# Fitting a helical minibinder to a methionine salvage dehydratase

The chemical problem at this site is that greasy and charged groups sit side by side. The target, a methionine salvage pathway dehydratase from Dialister micraerophilus, presents strands that mix aliphatic and acidic side chains, bordered by lysine-bearing helices and acidic loops. A binder has to cover the nonpolar patches without leaving buried charges unpartnered.

Target: MSFDTNANKRFSATYKISSNSYNEAKDIAFATALEQTVECPYSLIENTRIENTLLGNVESLEKISDNCFLATISYDSSICESECVGLLNTLFGNTSLKSNIRLEDISLTDEMYKIYKGPKFGREGIRKLCNIQNGPIFMSAIKPVGYNINELQNLVYKLAKGGCTIIKDDHNLINQSYAPFKERVKACVDALQRANSETGLNCIYVSNISADANEFEERAFLSQEMGVDAVMASAGLVGFPAIKKLAFDKKFNKPIFMHPALTGAWTLSDSCGISPYCYYGKLTRIMGADAVIFASYGGRFGFTKETCISVKKGTETEIGNLKKAFPVPSGGMKWQNFNDMVNTYGDDTIFLVGGALLTHGKDLCESTKFYVQKLSEASKNK

Starting binder, 63 residues: MMSTKEFHKEKAKEFRKILAEAKKKGASEEELKELTNKFIVDIFEAYDKFERERRREYRRRRR

Computed backbone of the complex, before any changes:
Amino acid sequence: MSFDTNANKRFSATYKISSNSYNEAKDIAFATALEQTVECPYSLIENTRIENTLLGNVESLEKISDNCFLATISYDSSICESECVGLLNTLFGNTSLKSNIRLEDISLTDEMYKIYKGPKFGREGIRKLCNIQNGPIFMSAIKPVGYNINELQNLVYKLAKGGCTIIKDDHNLINQSYAPFKERVKACVDALQRANSETGLNCIYVSNISADANEFEERAFLSQEMGVDAVMASAGLVGFPAIKKLAFDKKFNKPIFMHPALTGAWTLSDSCGISPYCYYGKLTRIMGADAVIFASYGGRFGFTKETCISVKKGTETEIGNLKKAFPVPSGGMKWQNFNDMVNTYGDDTIFLVGGALLTHGKDLCESTKFYVQKLSEASKNK
Amino acid sequence: MMSTKEFHKEKAKEFRKILAEAKKKGASEEELKELTNKFIVDIFEAYDKFERERRREYRRRRR
């Protein structure tokens, strides 16, 4: 028998180690394997059952470039059992405090994918909700914060009448007194339904449910009860454990959009933190997000074109039997760059346009029709 | 069946050849960094596929 049983009992993480010495990188990799599991001097577990089962195992250490090593470390699944908190701790808990180690990728076991089922809807489910079989999808947001309920619902109506397929709350819209959550969501659903009945389109409304821990799930289920088509939350604000719990709750049956607020503290460094590929592309997907919003190149934030391509790859890489998630690039999106953006991201992408749309003309409905047409033209010219 | 260690060793060897070729053609340090980052992501996608095949093979032998 020569079958490798590690494939079914051990999950792994791949770390980028910034070092120019093989011996130093080897020591760092071993220290990481120890830190992420038993977190004690090696001598306390040497020649014990714990060493043979729970200590992380450095499966490979390979030099990639003069200052870059990749270390793949495997972990026994019993270190985290079925708990999201345990998984995240083992992958990158204390090691996240190091300036020269970056979590680049993860690989879960088949048994773990029975727990981490990924998107409930994915690309196909979202396309079915919107009645759009193929091609890029146009998305925008209702803003600014400070508008009252009537002003916000009017934005939903005008955007939907113009053919904006996906309309989301701004991530700062929570439960402010001038637009309380319940009344806002109800008014926006009603406005969307009115626009759809007039156009025959299947535009969708995405409510923002990010909230303090005791209110998060209540807002999710209230949104569902009030008839929203999808919800949005930021893992940086509410945590992956809360998102996962909601996503895999059998009573919750709406797509989840992941918003990138507060996540830059994790993802901007090239030498520490978590790669955008891993965080936005894979982790959000594994935790059950059907779509992930992230900062695109060409905007006011610091992501490169190559980084943005990597996020898209993470949303669609073949892992387990998980559905693919939609990448939702945002920031700097305007009709003038749609050809470049569609060429980069492809047709299986939701393009989120904000300020450029809202300032394009005097009539939001007509501006929206123009933007939708320009995105369609960019796809055809590709 | 190839082990995890063998997989990563083969991919690193493959990339070092690509990097050497780019250096011979005069790639800048920035171009080499971008190539390295692209290759790292390519390894991860390939590894996901490799792991799926390894797990399918395990299940087939267990029936």

All structures and binding effects here come from computation, not measurement. Mutations are always in the binder, and each step builds on the current lead, the best design so far.

## Step 1: Y47N

If Y47N is tested, it should come out level with the starting design. Y47, on binder helix 2, only grazes target S12 and S107, and asparagine makes no lasting contact. The ring apparently contributes little here. The starting design remains the current lead.

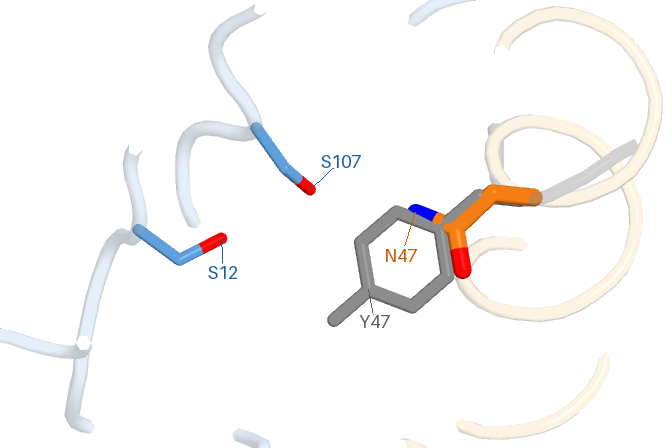
Y47N near target S12 and S107, with the old side chain gray, the new one orange and target residues blue. Dashes in these pictures mark polar contacts in a single prediction; some don't hold up in repeat predictions, and the text doesn't count them.

## Step 2: K5I+E45D

Relative to the current lead, K5I+E45D makes a poorer predicted binder. K5, on helix 1, brushes target E59 and S60, while E45, on helix 2, rests against target K313. The variant has no reliable pose, so contacts cannot explain the loss. Aspartate's shorter reach and weaker helix preference might matter, but so might K5I. Neither is kept.

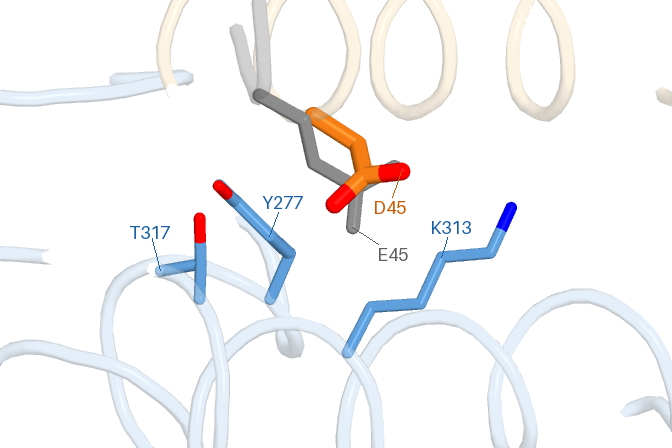
E45D with target Y277, K313 and T317.

## Step 3: F44P+K49P

Under F44P+K49P, predicted affinity goes down. Binder F44 lies against target T14, E104, D105 and Y277, whereas K49 has no steady partner. The variant cannot be placed with confidence. Proline lacks a backbone NH, so these mutations probably disrupt helix 2, and both are dropped.

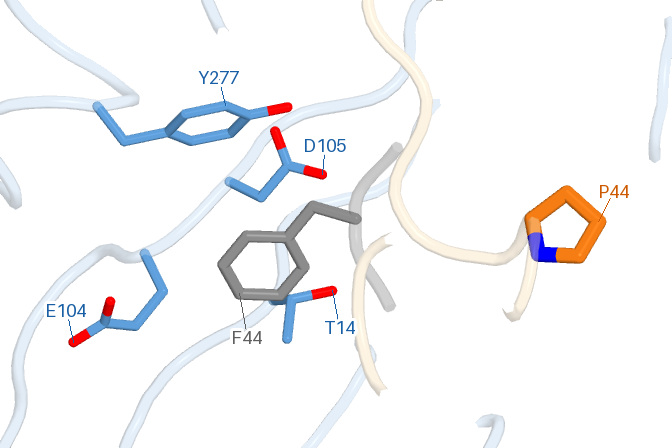
F44P laid onto the earlier design's pose, with target T14, E104, D105 and Y277.

## Step 4: E34K+E45I

Re: E34K+E45I, the model has it binding more tightly. On helix 2, E34 hardly reaches target E306, but K34 settles against it, replacing a like-charge pairing with a complementary one. I45 keeps the contact with target K313, plausibly by covering the lysine's hydrocarbon stem. Either mutation could drive the gain, and both enter the current lead.

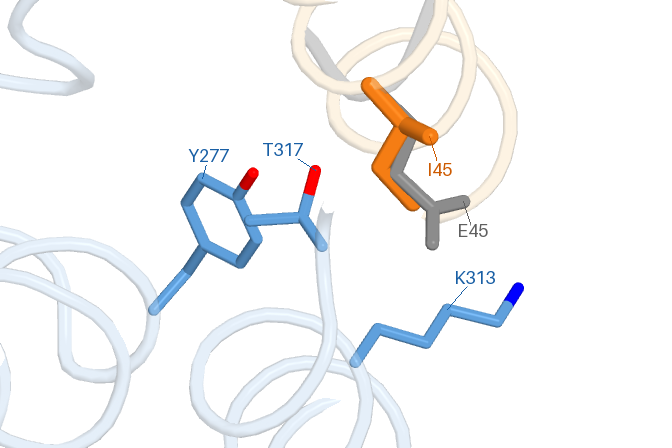
E45I with target Y277, K313 and T317.

## Step 5: R59K

If R59K is tested, it should match the current lead. Near the end of binder helix 2, lysine loses arginine's packing against target D110 but preserves the salt bridge, suggesting that either cation serves. R59 stays.

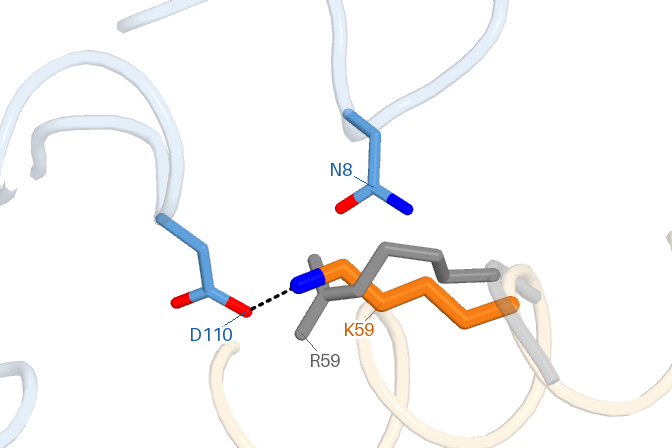
R59K with target N8 and D110.

## Step 6: F44Y+R56Y

Against the current lead, F44Y+R56Y gives a weaker predicted binder. Y44 gains a hydrogen bond to target E104 but loses T14, and binder D48 loses its hydrogen bond to target T317. Y56 gives up arginine's faint contact with target N321. The new hydrogen bond may not repay the cost of accommodating a hydroxyl, though R56Y could also be responsible. Both are discarded.

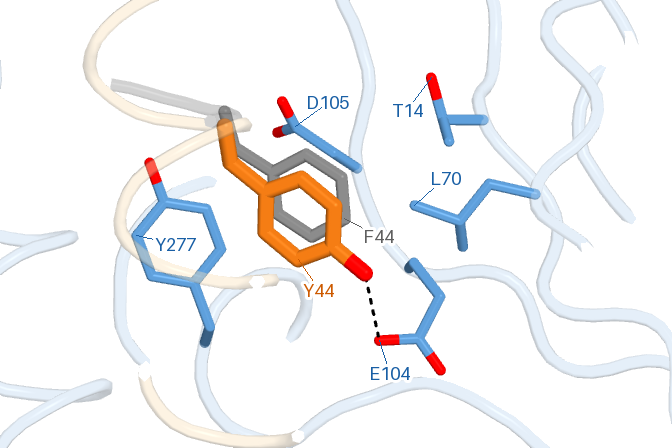
F44Y with target T14, L70, E104, D105 and Y277.

## Step 7: F44A

Under F44A, computed affinity goes up. Alanine still touches target D105 and Y277 but gives up T14 and E104. Elsewhere, binder K23 forms a salt bridge with target D66, binder N37 hydrogen-bonds to target D270, and binder F39 meets target I64. The binder's K34 and D48 lose their links to target E306 and T317, respectively.

My reading is that the ring props helix 2 away from the surface, and a methyl lets the binder settle. F44A joins the current lead.

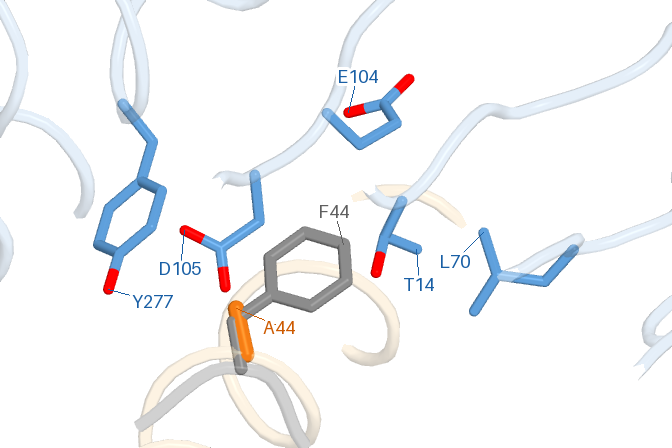
F44A with target T14, L70, E104, D105 and Y277.

## Step 8: N37A

Re: N37A, it is expected to bind just like the current lead. Binder N37 hydrogen-bonds to target K16 and D270, and alanine loses these contacts. Such bonds may be worth little more than the bonds to water they replace. N37 is retained.

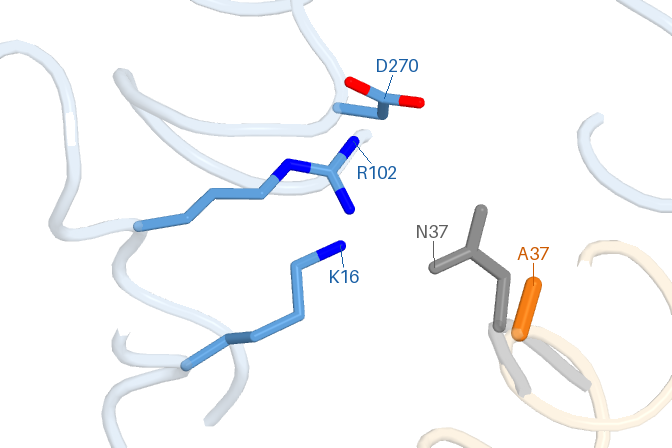
N37A with target K16, R102 and D270.

## Step 9: Y47W+E51Y

If Y47W+E51Y is tested, it should tie with the current lead. Both original helix 2 residues only skim the target. W47 contacts target F3 and T72 and hydrogen-bonds to S12, while Y51 contacts target F3 and S107 and bonds to the backbone of R10 and F11. However, binder H8, N37 and D48 lose contacts with target T72, D270 and I319, respectively. Gains and losses may cancel, and neither mutation is adopted.

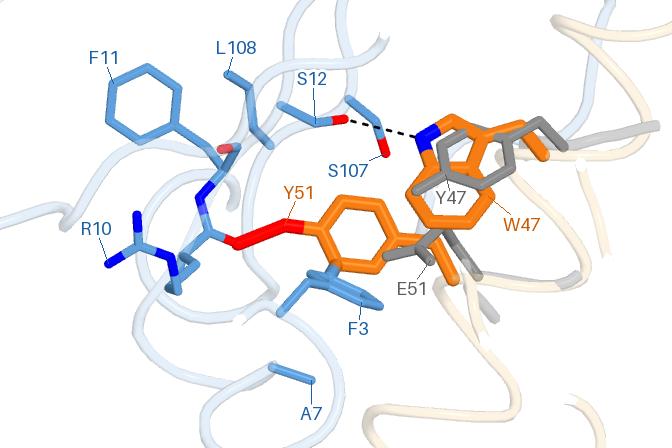
Y47W+E51Y with target F3, A7, R10, F11, S12, S107 and L108.

## Step 10: F15W+A44Y

Relative to the current lead, F15W+A44Y makes a far poorer predicted binder. Beforehand, F15 on helix 1 covers target I64, and A44 fits against target D105 and Y277. Afterward, no dependable pose emerges. Crowding at binder position 44 would fit step 7, but the larger W15 may also interfere. Both are rejected.

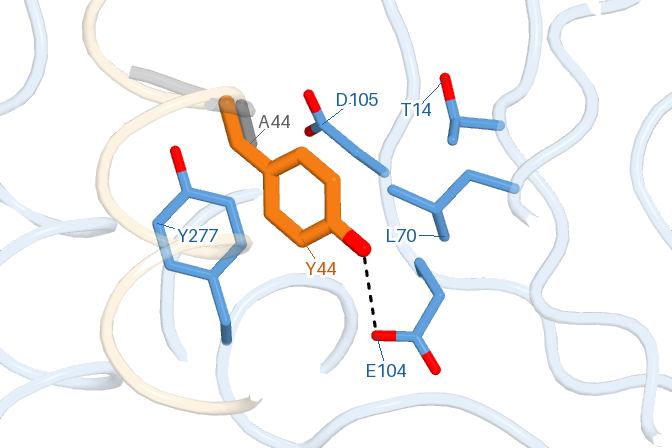
A44Y with target T14, L70, E104, D105 and Y277.

## Step 11: K23R+R61L

Under K23R+R61L, predicted affinity holds steady. On helix 1, arginine preserves lysine's salt bridge to target D66, while binder position 61 has no stable target contact either way. The interface chemistry scarcely changes, and the current lead stands.

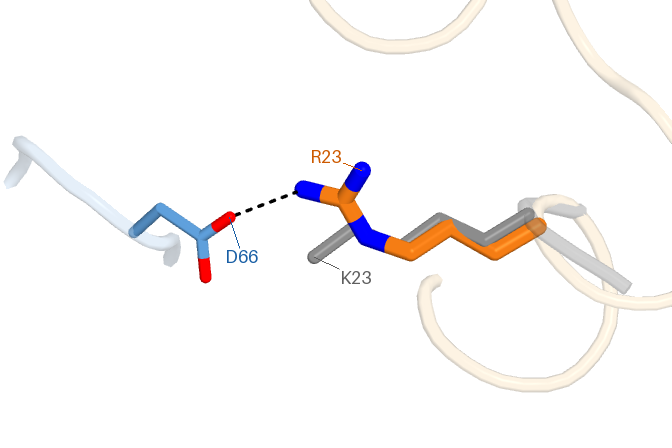
K23R with target D66.

## Step 12: A44K+Y58F

Re: A44K+Y58F, it is modelled to bind far more loosely. K44 keeps alanine's contacts and adds a salt bridge and backbone hydrogen bond to target E104. F58, late in helix 2, keeps tyrosine's contacts with target T5 and N8 and adds D4 and A7. Binder N37 loses its bond to target D270.

Extra contacts evidently guarantee nothing. Squeezing a long, charged side chain into position 44 is the likelier cost, although Y58F is not tested alone. Neither is kept.

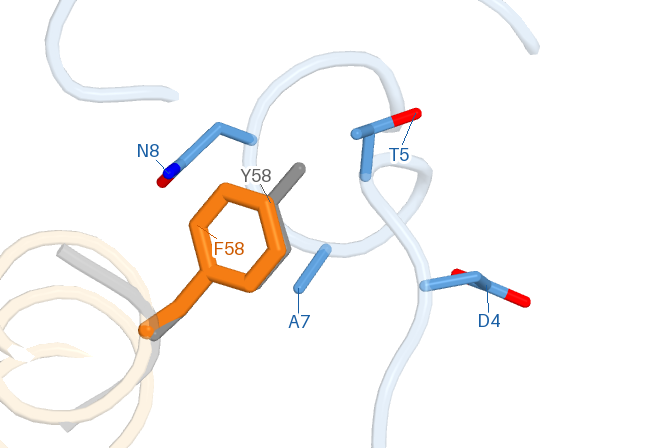
Y58F with target D4, T5, A7 and N8.

## Step 13: T36I+I40L

If T36I+I40L is tested, it should come out ahead of the current lead. On helix 2, T36 rests on target I64, whereas I36 only brushes I64, S65 and C68. L40 keeps target K16 and L70 but releases I64 and E104. Binder I43 now reaches target L70 and binder H8 bonds to target S60, while binder N37 loses target D270.

Leucine's different branching may seat the helix better on the strands, but the credit cannot be divided. Both mutations are carried forward.

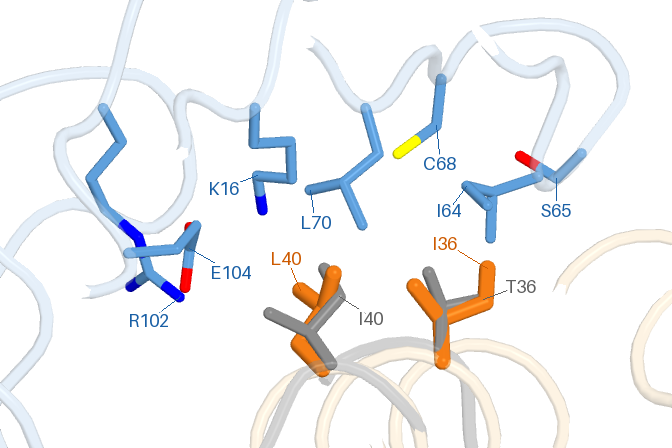
T36I+I40L with target K16, I64, S65, C68, L70, R102 and E104.

## Step 14: F39Y+I45E

Compared with the current lead, F39Y+I45E is a poorer binder in the prediction. Y39 touches target I64 just as phenylalanine does. E45 retains target K313 but loses isoleucine's contact with Y277. Binder H8 also loses contacts with target S60 and T72, as does binder I43 with target L70. Together with step 4, this suggests that position 45 prefers a hydrophobe, though both comparisons involve a second mutation. The pair is dropped.

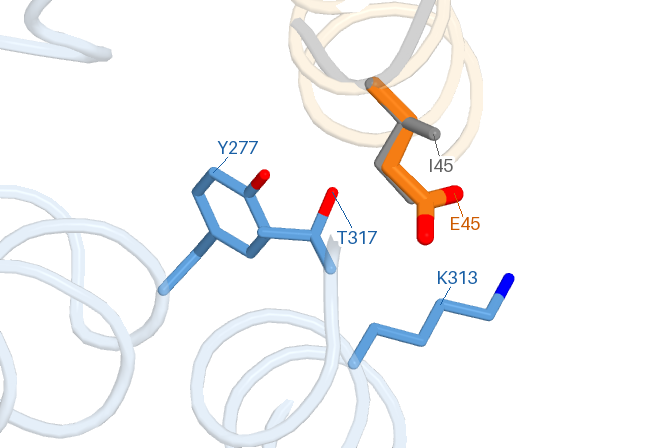
I45E with target Y277, K313 and T317.

## The resulting design

The best design comes from step 13 and carries E34K+T36I+I40L+F44A+E45I. It is predicted to bind far better than the start, with a confidently modelled interface.

Final sequence: MMSTKEFHKEKAKEFRKILAEAKKKGASEEELKKLINKFLVDIAIAYDKFERERRREYRRRRR

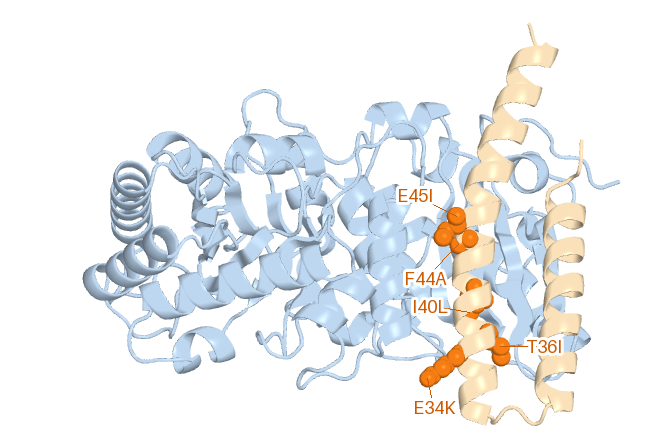
The final complex, with the target pale blue, the binder pale orange and side chains that differ from the start as orange spheres.

## What this target wants

The predictions favor a nonpolar center that fits closely. Binder F15 and F39 cover target I64, binder L40 and I43 cover target L70, and binder V41, A44 and I45 meet target Y277. The clearest preference is for a small side chain at binder position 44, where alanine alone improves on phenylalanine. An aliphatic residue at 45, facing target Y277 and K313, also looks favorable.

Around that center, the modelled interface uses complementary charges: binder K23, K33, K34, R52 and R59 face target D66, D270, E306, E318 and D110, respectively, and binder D48 pairs with target K282. Lysine and arginine appear interchangeable at binder positions 23 and 59, while 37, 47, 51 and 61 seem tolerant.

With the caveat that most evidence comes from paired mutations, the predictions argue against prolines in helix 2, bulky or charged residues at 44, and acids at 45. They give no reason to add hydrogen bonds or salt bridges at the expense of fit.